Designing a nanobody against BolA-like protein 3

The target is BolA-like protein 3 from Strongyloididae: MFRHLSFSLRKLSSQVVTNMEEAVNKVLKESFPKAVKITTEDVSGGCGQHFKIYVESEEFKGKSRIQQHKLVTGALKDYISQWHAVTIDTKAI

The starting nanobody, numbered sequentially along its chain, is: QVQLVESGGGSVQAGGSLRLSCAASGRTSSIDLMAWFRQAPGKERENVAVISWDDGSTYYAESVKGRFTISRDNAKNTVYLQMNSLKPEDTAVYYCAAFAPRPAGGGYDIYYYYWGQGTQVTVSS

All structures and changes in binding described here are computed predictions, unconfirmed by experiment.

The first mutant combines D32E in CDR1, Y59H in CDR2 and F99I in CDR3, and is predicted to bind worse than the starting design, which remains the reference. Originally, binder Asp32 hydrogen-bonds to target Thr73, Tyr59 grazes target Asp78 and Ser81, and Phe99 rests against target Ile80 and Val86. The mutant cannot be placed reliably on the target, and the loss cannot be assigned to any one substitution.

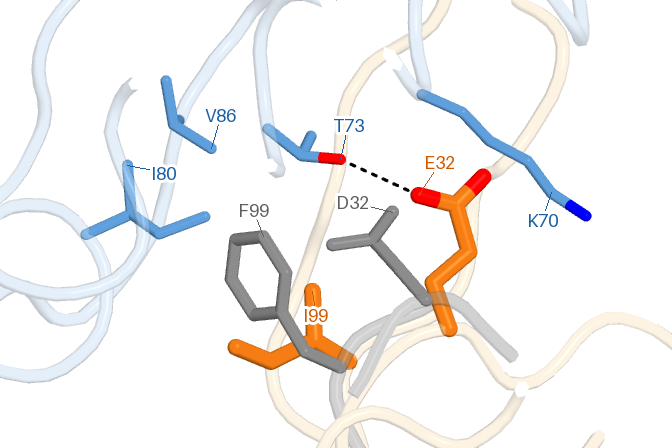
D32E and F99I are shown near target Lys70, Thr73, Ile80 and Val86, with old side chains gray, new ones orange and target residues blue. Each close-up shows one of several predicted models, with close polar atoms joined by dashes; the text goes by what most predictions agree on, which may be fewer bonds.

With D54K in CDR2, predicted affinity falls. Binder Asp54 forms a salt bridge with Lys70 on a target helix. The mutant has no dependable pose, but putting a positive charge opposite another plausibly turns attraction into repulsion. Asp54 stays.

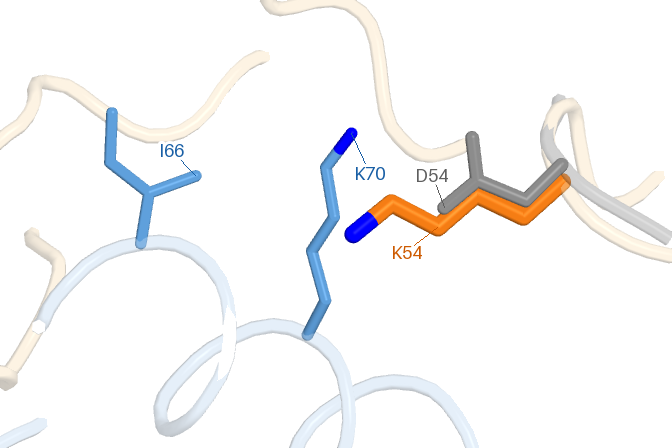
D54K is shown near target Ile66 and Lys70, with the mutant laid onto the reference pose.

D109Y in CDR3 is predicted to improve binding and becomes the reference. The aspartate makes a salt bridge with target Arg65 and a hydrogen bond to His69. Tyrosine gives up both and lies against Arg65, Ile66 and His69, keeping the backbone hydrogen bond to Ile88 on the target's strand. Elsewhere, binder Leu33, Gly107 and Tyr108 gain contacts with target Ile80, Arg65 and Lys52, respectively, while binder Ile110 leaves target Thr87. Covering this helical patch seems to be worth more than pairing its charge.

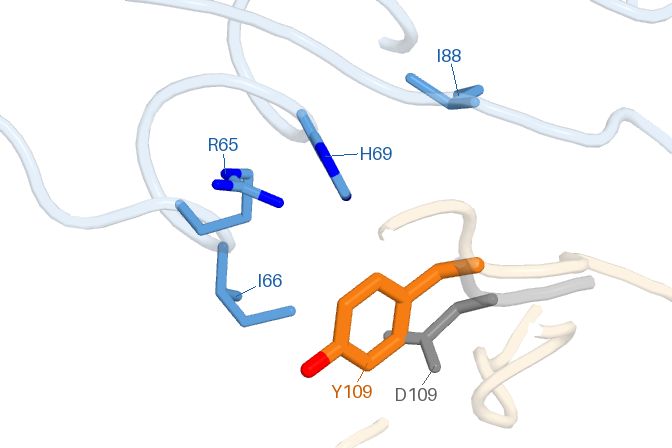
D109Y is shown with target Arg65, Ile66, His69 and Ile88, the old binder laid onto the new pose.

Y112K, further along CDR3, outperforms the reference in silico and is carried forward. The tyrosine sits against target Ala85, whereas lysine only brushes His84 and Ala85, and binder Leu33 loses touch with target Ile80. These thinner contacts do not explain the gain.

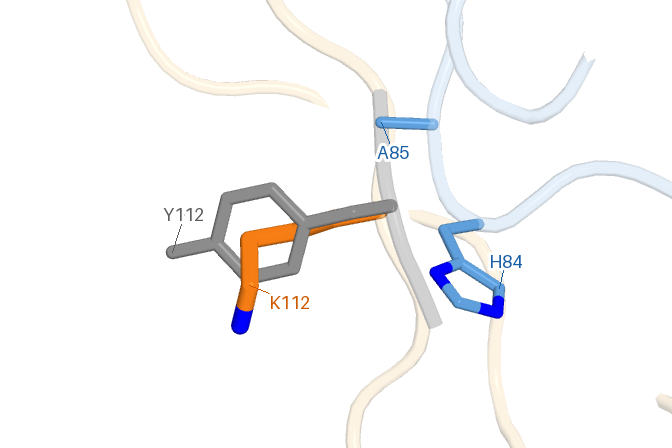
Y112K is shown beside target His84 and Ala85.

P101I in CDR3 is computed to be strongly unfavorable and is set aside. Binder Pro101 only skims target Ile66, yet without it no convincing complex emerges. Proline restricts the backbone, so it may help shape this particular version of the loop.

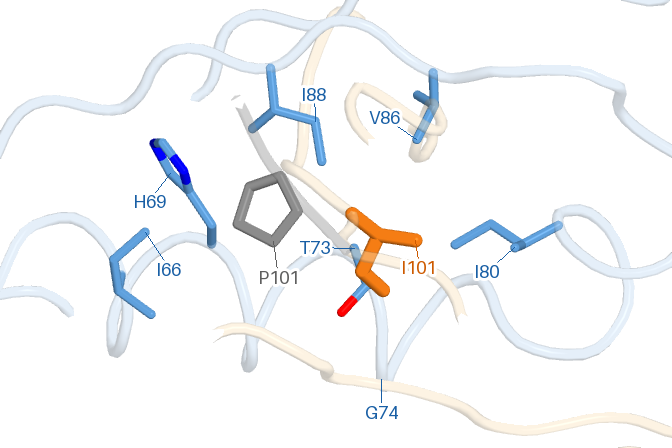
P101I is shown near target Ile66, His69, Thr73 and Val86, with the mutant laid onto the reference pose.

Together, D32E, Y109L and K112I leave predicted affinity about the same, and the reference stands. Binder Glu32 keeps the contacts with target Thr73 and reaches Lys70 for a salt bridge. Binder Leu109 holds target Arg65, His69 and the Ile88 backbone but loses Ile66, while Ile112 is as lightly engaged as the lysine it replaces. Binder Ser57 also loses its hydrogen bond to target Lys77. Gains and losses may simply cancel.

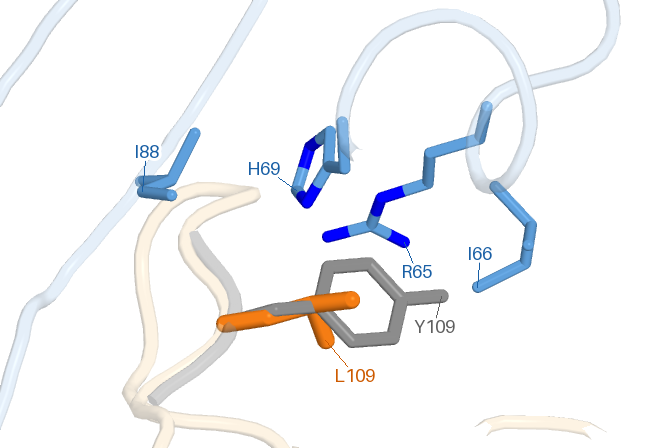
Y109L is shown with target Arg65, Ile66, His69 and Ile88.

Predicted affinity rises with the CDR3 substitutions P103S, Y108S and Y113W, and all three enter the reference. Binder position 103 has no lasting contact either way, and Ser108 gives up the tyrosine's packing against target Lys52, Thr87, Ile88 and Asp89. Binder Tyr113 offers a hydrogen bond to the backbone of target Ile80. Tryptophan keeps it, adds one to the Trp83 backbone, leans on Ile80 and Ser81, and pairs its own backbone with His84.

Around it, binder Leu33 meets target Lys77 and Ile80, and framework Phe37 meets target Ser81, although binder Gly107 loses its bond to target Arg65 and Tyr111 its packing against target Val86. Trp113, with a broad ring that also donates a hydrogen bond, is an attractive explanation, but no mutant isolates it.

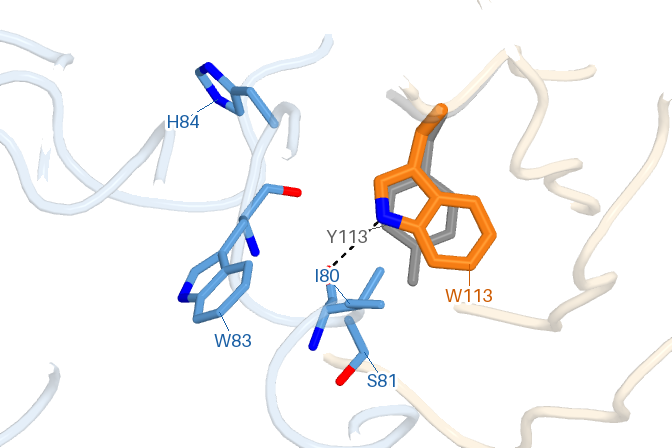
Y113W is shown with target Ile80, Ser81, Trp83 and His84, the old binder laid onto the new pose.

F99Y is predicted to impair binding severely, so Phe99 stays. The binder's phenyl ring lies against target Ile80 and Val86, and adding just a hydroxyl leaves no reliable pose. This hydrophobic spot probably lacks either the room or a partner for a polar group.

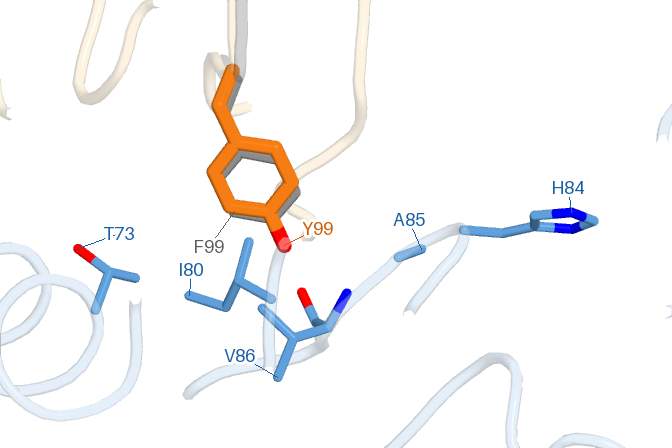
F99Y is shown among target Thr73, Ile80, His84, Ala85 and Val86.

The mutant carrying V50G, F99Y and Y111V underperforms badly in silico and is dropped. In the reference, CDR2 Val50 touches target Lys77, while binder Tyr111 hydrogen-bonds to target His69, packs against His69 and Ile88, and pairs with the Val86 backbone. The mutant's placement is uncertain. Since F99Y is already so damaging alone, we learn little about the two smaller side chains.

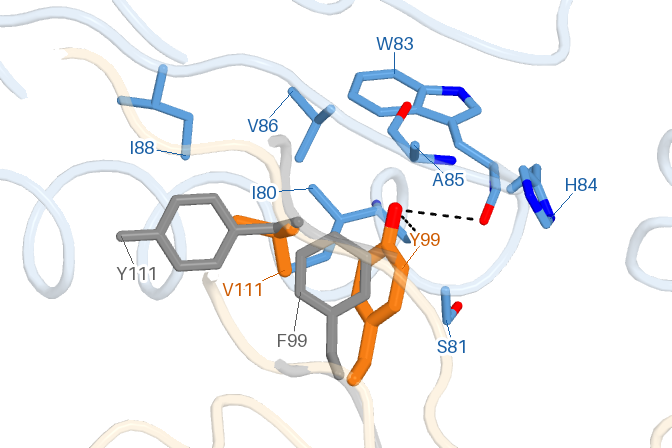
Y111V and F99Y are shown near target Ile80, His84, Val86 and Ile88.

With D54Q, T58E and W113I, predicted affinity falls sharply, and the reference is unchanged. The binder loses the charge that pairs with target Lys70 and the indole that spans target Ile80 to Trp83; its Thr58 has only a glancing contact with target Lys77. Either of the first two losses could matter, but they arrive together and there is no trustworthy pose to inspect.

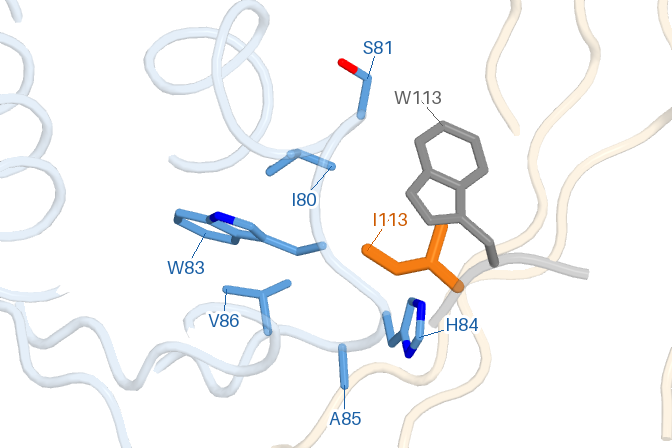
W113I is shown near target Ile80, Ser81, Trp83 and His84.

The combination of L33T, Y109F and W113S is predicted to bind far worse and is not kept. In the reference, binder Leu33 covers target Lys77 and Ile80, and Tyr109 lies on target Arg65 and His69. Again no secure pose is found. Phenylalanine preserves a ring, while the other substitutions remove hydrophobic surface facing Ile80. Losing Trp113 is common to this mutant and the previous one, which is suggestive but not decisive.

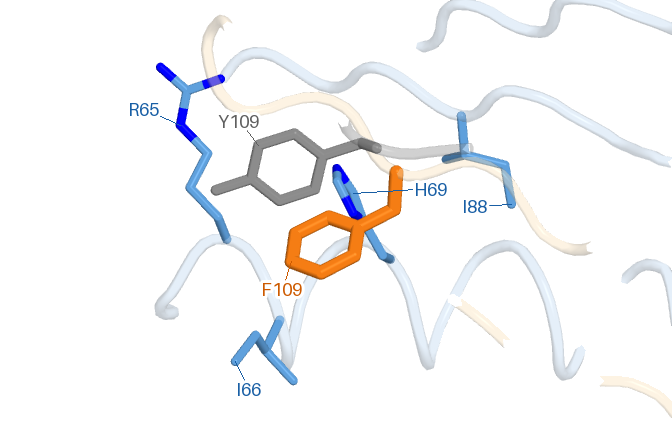
Y109F is shown with target Arg65, Ile66, His69 and Ile88.

Combining S57N, G106P and K112Y is computed to be unfavorable, so the reference holds. Asn57 in CDR2 loses the serine's hydrogen bond to target Lys77, binder position 106 stays clear of the target, and Tyr112 regains packing against target Ala85. Binder Gly107 recovers its bond to target Arg65, but Tyr109 slips off that arginine and Leu33 off target Ile80. Closer contact with Ala85 apparently does not compensate.

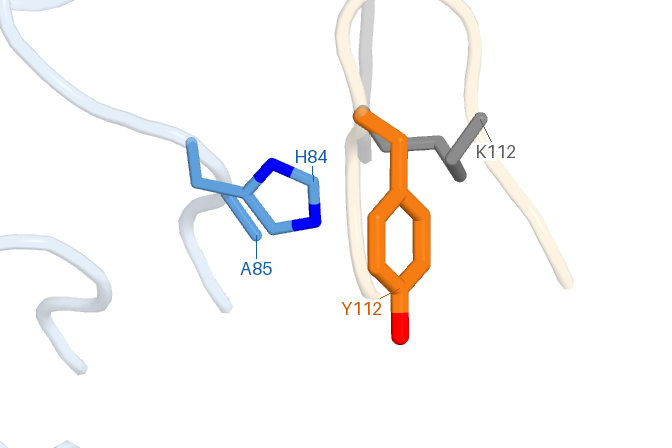
K112Y is shown beside target His84 and Ala85.

I110T in CDR3 is predicted to improve binding and joins the reference. Binder Ile110, by now back against target Thr87, can only pack there, whereas threonine forms a hydrogen bond with it. The bond from the binder's Gly107 backbone to target Arg65 also returns. Threonine keeps the beta branching that suits an extended strand while probably matching its polar neighbor better.

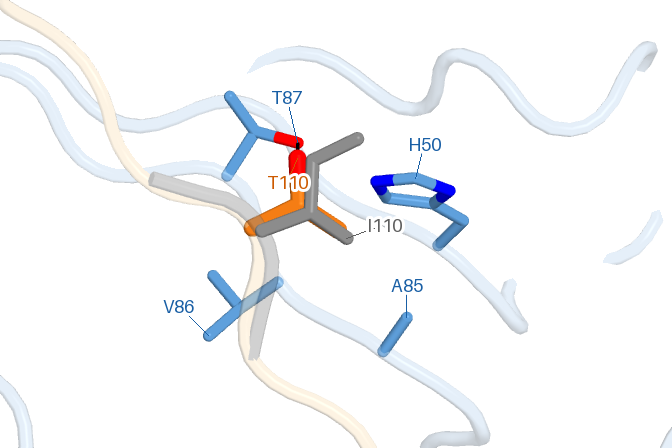
I110T is shown with target His50, Ala85, Val86 and Thr87.

S52G, G107P and Y111E together make predicted affinity fall steeply, and none is retained. Binder position 52 still just grazes target Lys77, but Pro107 loses the bond to target Arg65. Binder Glu111 keeps its backbone pairing with target Val86 while losing the tyrosine's contacts with His69 and Ile88. Binder Phe99 picks up target Ala85, and Tyr109 leaves target Ile66. Backbone pairing at 111 may be insufficient without the ring, though the other substitutions could contribute.

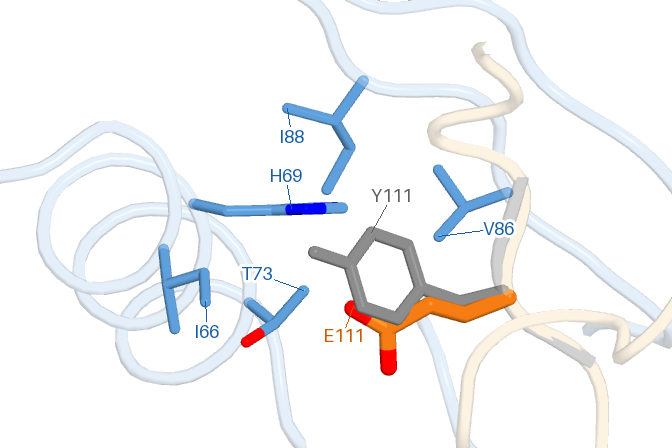
Y111E is shown with target Ile66, His69, Thr73, Val86 and Ile88.

The mutant with Y109S, T110I and K112Y underperforms in silico and is discarded. Binder Ser109 retains the backbone bond to target Ile88 but no longer covers Ile66 and His69. Ile110 trades its hydrogen bond to target Thr87 for packing, Tyr112 returns to target Ala85, and binder Asp32 stops packing against target Thr73. Two of these substitutions undo individually favorable changes, so the serine cannot take all the blame.

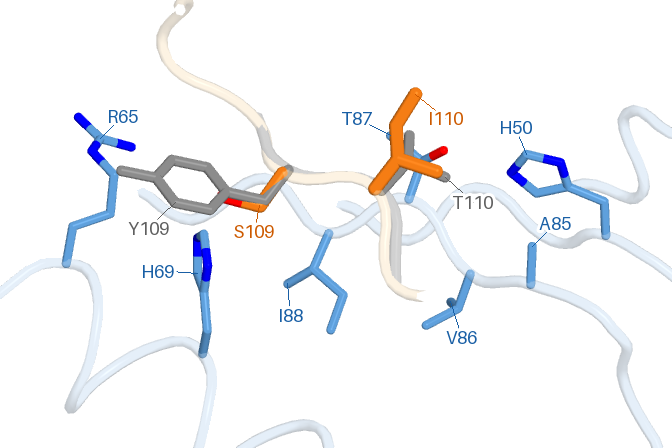
Y109S and T110I are shown near target Arg65, His69, Thr87 and Ile88.

F99L with G106P is computed to be favorable, and the pair is carried forward. Binder Leu99 keeps contact with target Ile80 but releases Val86, Pro106 gives up the glycine's faint contact with target Arg65, and binder Leu33 leaves Ile80. The contacts offer no clear reason for the gain. Leucine may fit more easily or proline may stiffen the loop, although G106P also appears in an earlier mutant that fares worse.

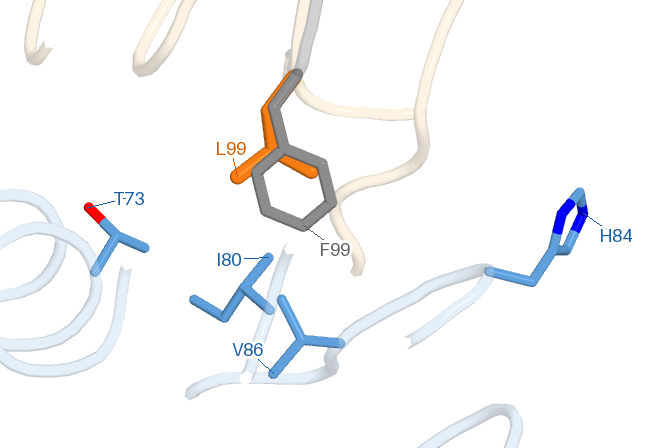
F99L is shown with target Thr73, Ile80, His84 and Val86.

S52L in CDR2 is predicted to impair binding, and the serine stays. Where serine hardly reaches target Lys77, leucine presses against both Gly74 and Lys77. However, binder Leu33, Val50 and Ser57 all lose their hold on that lysine. The added bulk seems to disrupt an arrangement worth more than its own packing.

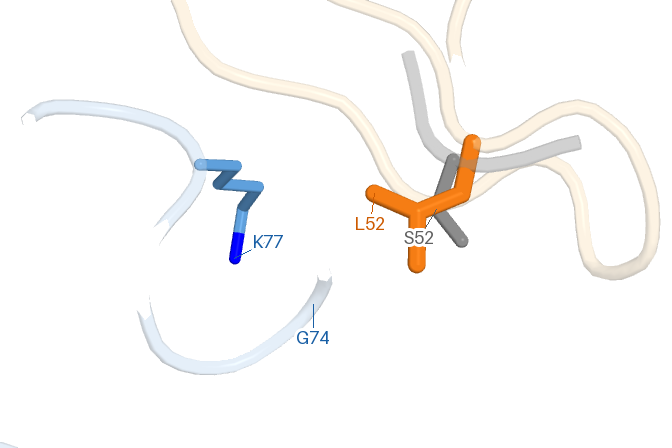
S52L is shown beside target Gly74 and Lys77.

With P101I, A104Y and G107Y in CDR3, predicted affinity rises, and this mutant becomes the reference. Binder Ile101 now skims target Ile66, Tyr104 stays unengaged like the alanine before it, and Tyr107 extends the glycine's light contact with target Arg65 to Ile88 and Asp89. Such marginal contacts do not account for the result. P101I alone is strongly unfavorable in the earlier loop, so its effect appears to depend on the surrounding sequence, which now includes Pro106 and the new tyrosines.

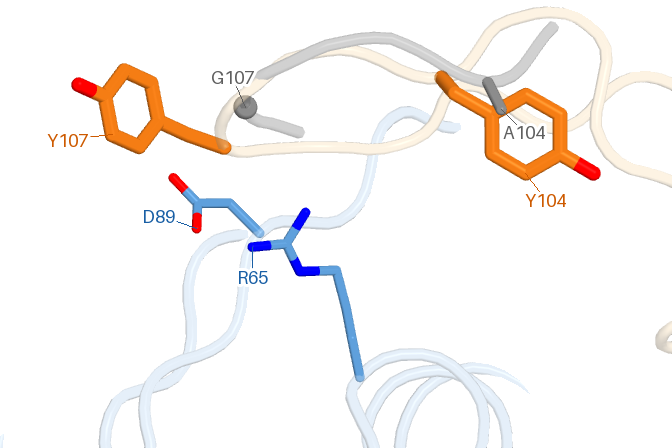
G107Y and A104Y are shown near target Arg65 and Asp89.

This design is the best overall and is predicted to bind far better than the start, with a confidently modelled interface. It carries F99L, P101I, P103S, A104Y, G106P, G107Y, Y108S, D109Y, I110T, Y112K and Y113W, all in CDR3.

Its sequence is: QVQLVESGGGSVQAGGSLRLSCAASGRTSSIDLMAWFRQAPGKERENVAVISWDDGSTYYAESVKGRFTISRDNAKNTVYLQMNSLKPEDTAVYYCAALAIRSYGPYSYTYKWYWGQGTQVTVSS

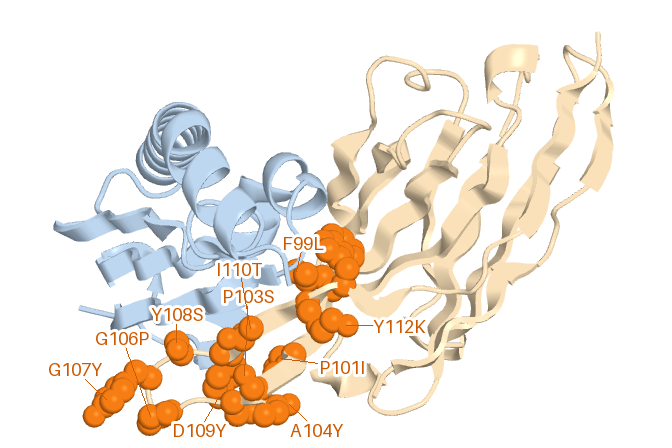
The whole final complex is shown with the target pale blue, the binder pale orange and side chains that differ from the start as orange spheres.

The predictions favor a binder whose CDR3 runs alongside the target's strand and adjoining loop, pairing the backbones of binder 109, 111 and 113 with target Ile88, Val86 and His84. Large side chains at these positions reach the neighboring helices: tyrosine at 109 over Arg65, Ile66 and His69, with leucine possibly tolerated; tyrosine at 111 against His69; and tryptophan at 113 over Ile80 and Ser81. The evidence for 111 and 113 comes only from combined substitutions. Between them, threonine is preferred at 110, where it hydrogen-bonds to target Thr87, and lysine does better than tyrosine at 112. Binder position 99 suits leucine or phenylalanine against target Ile80.

Outside CDR3, the predictions favor keeping an acidic residue at 54 near target Lys70, a hydrogen-bonding partner at 32 for target Thr73, and the binder's Leu33, Val50 and Ser57 around target Lys77. They argue against tyrosine at 99, lysine at 54, bulk at 52 and, more tentatively, small side chains at 109, 111 and 113.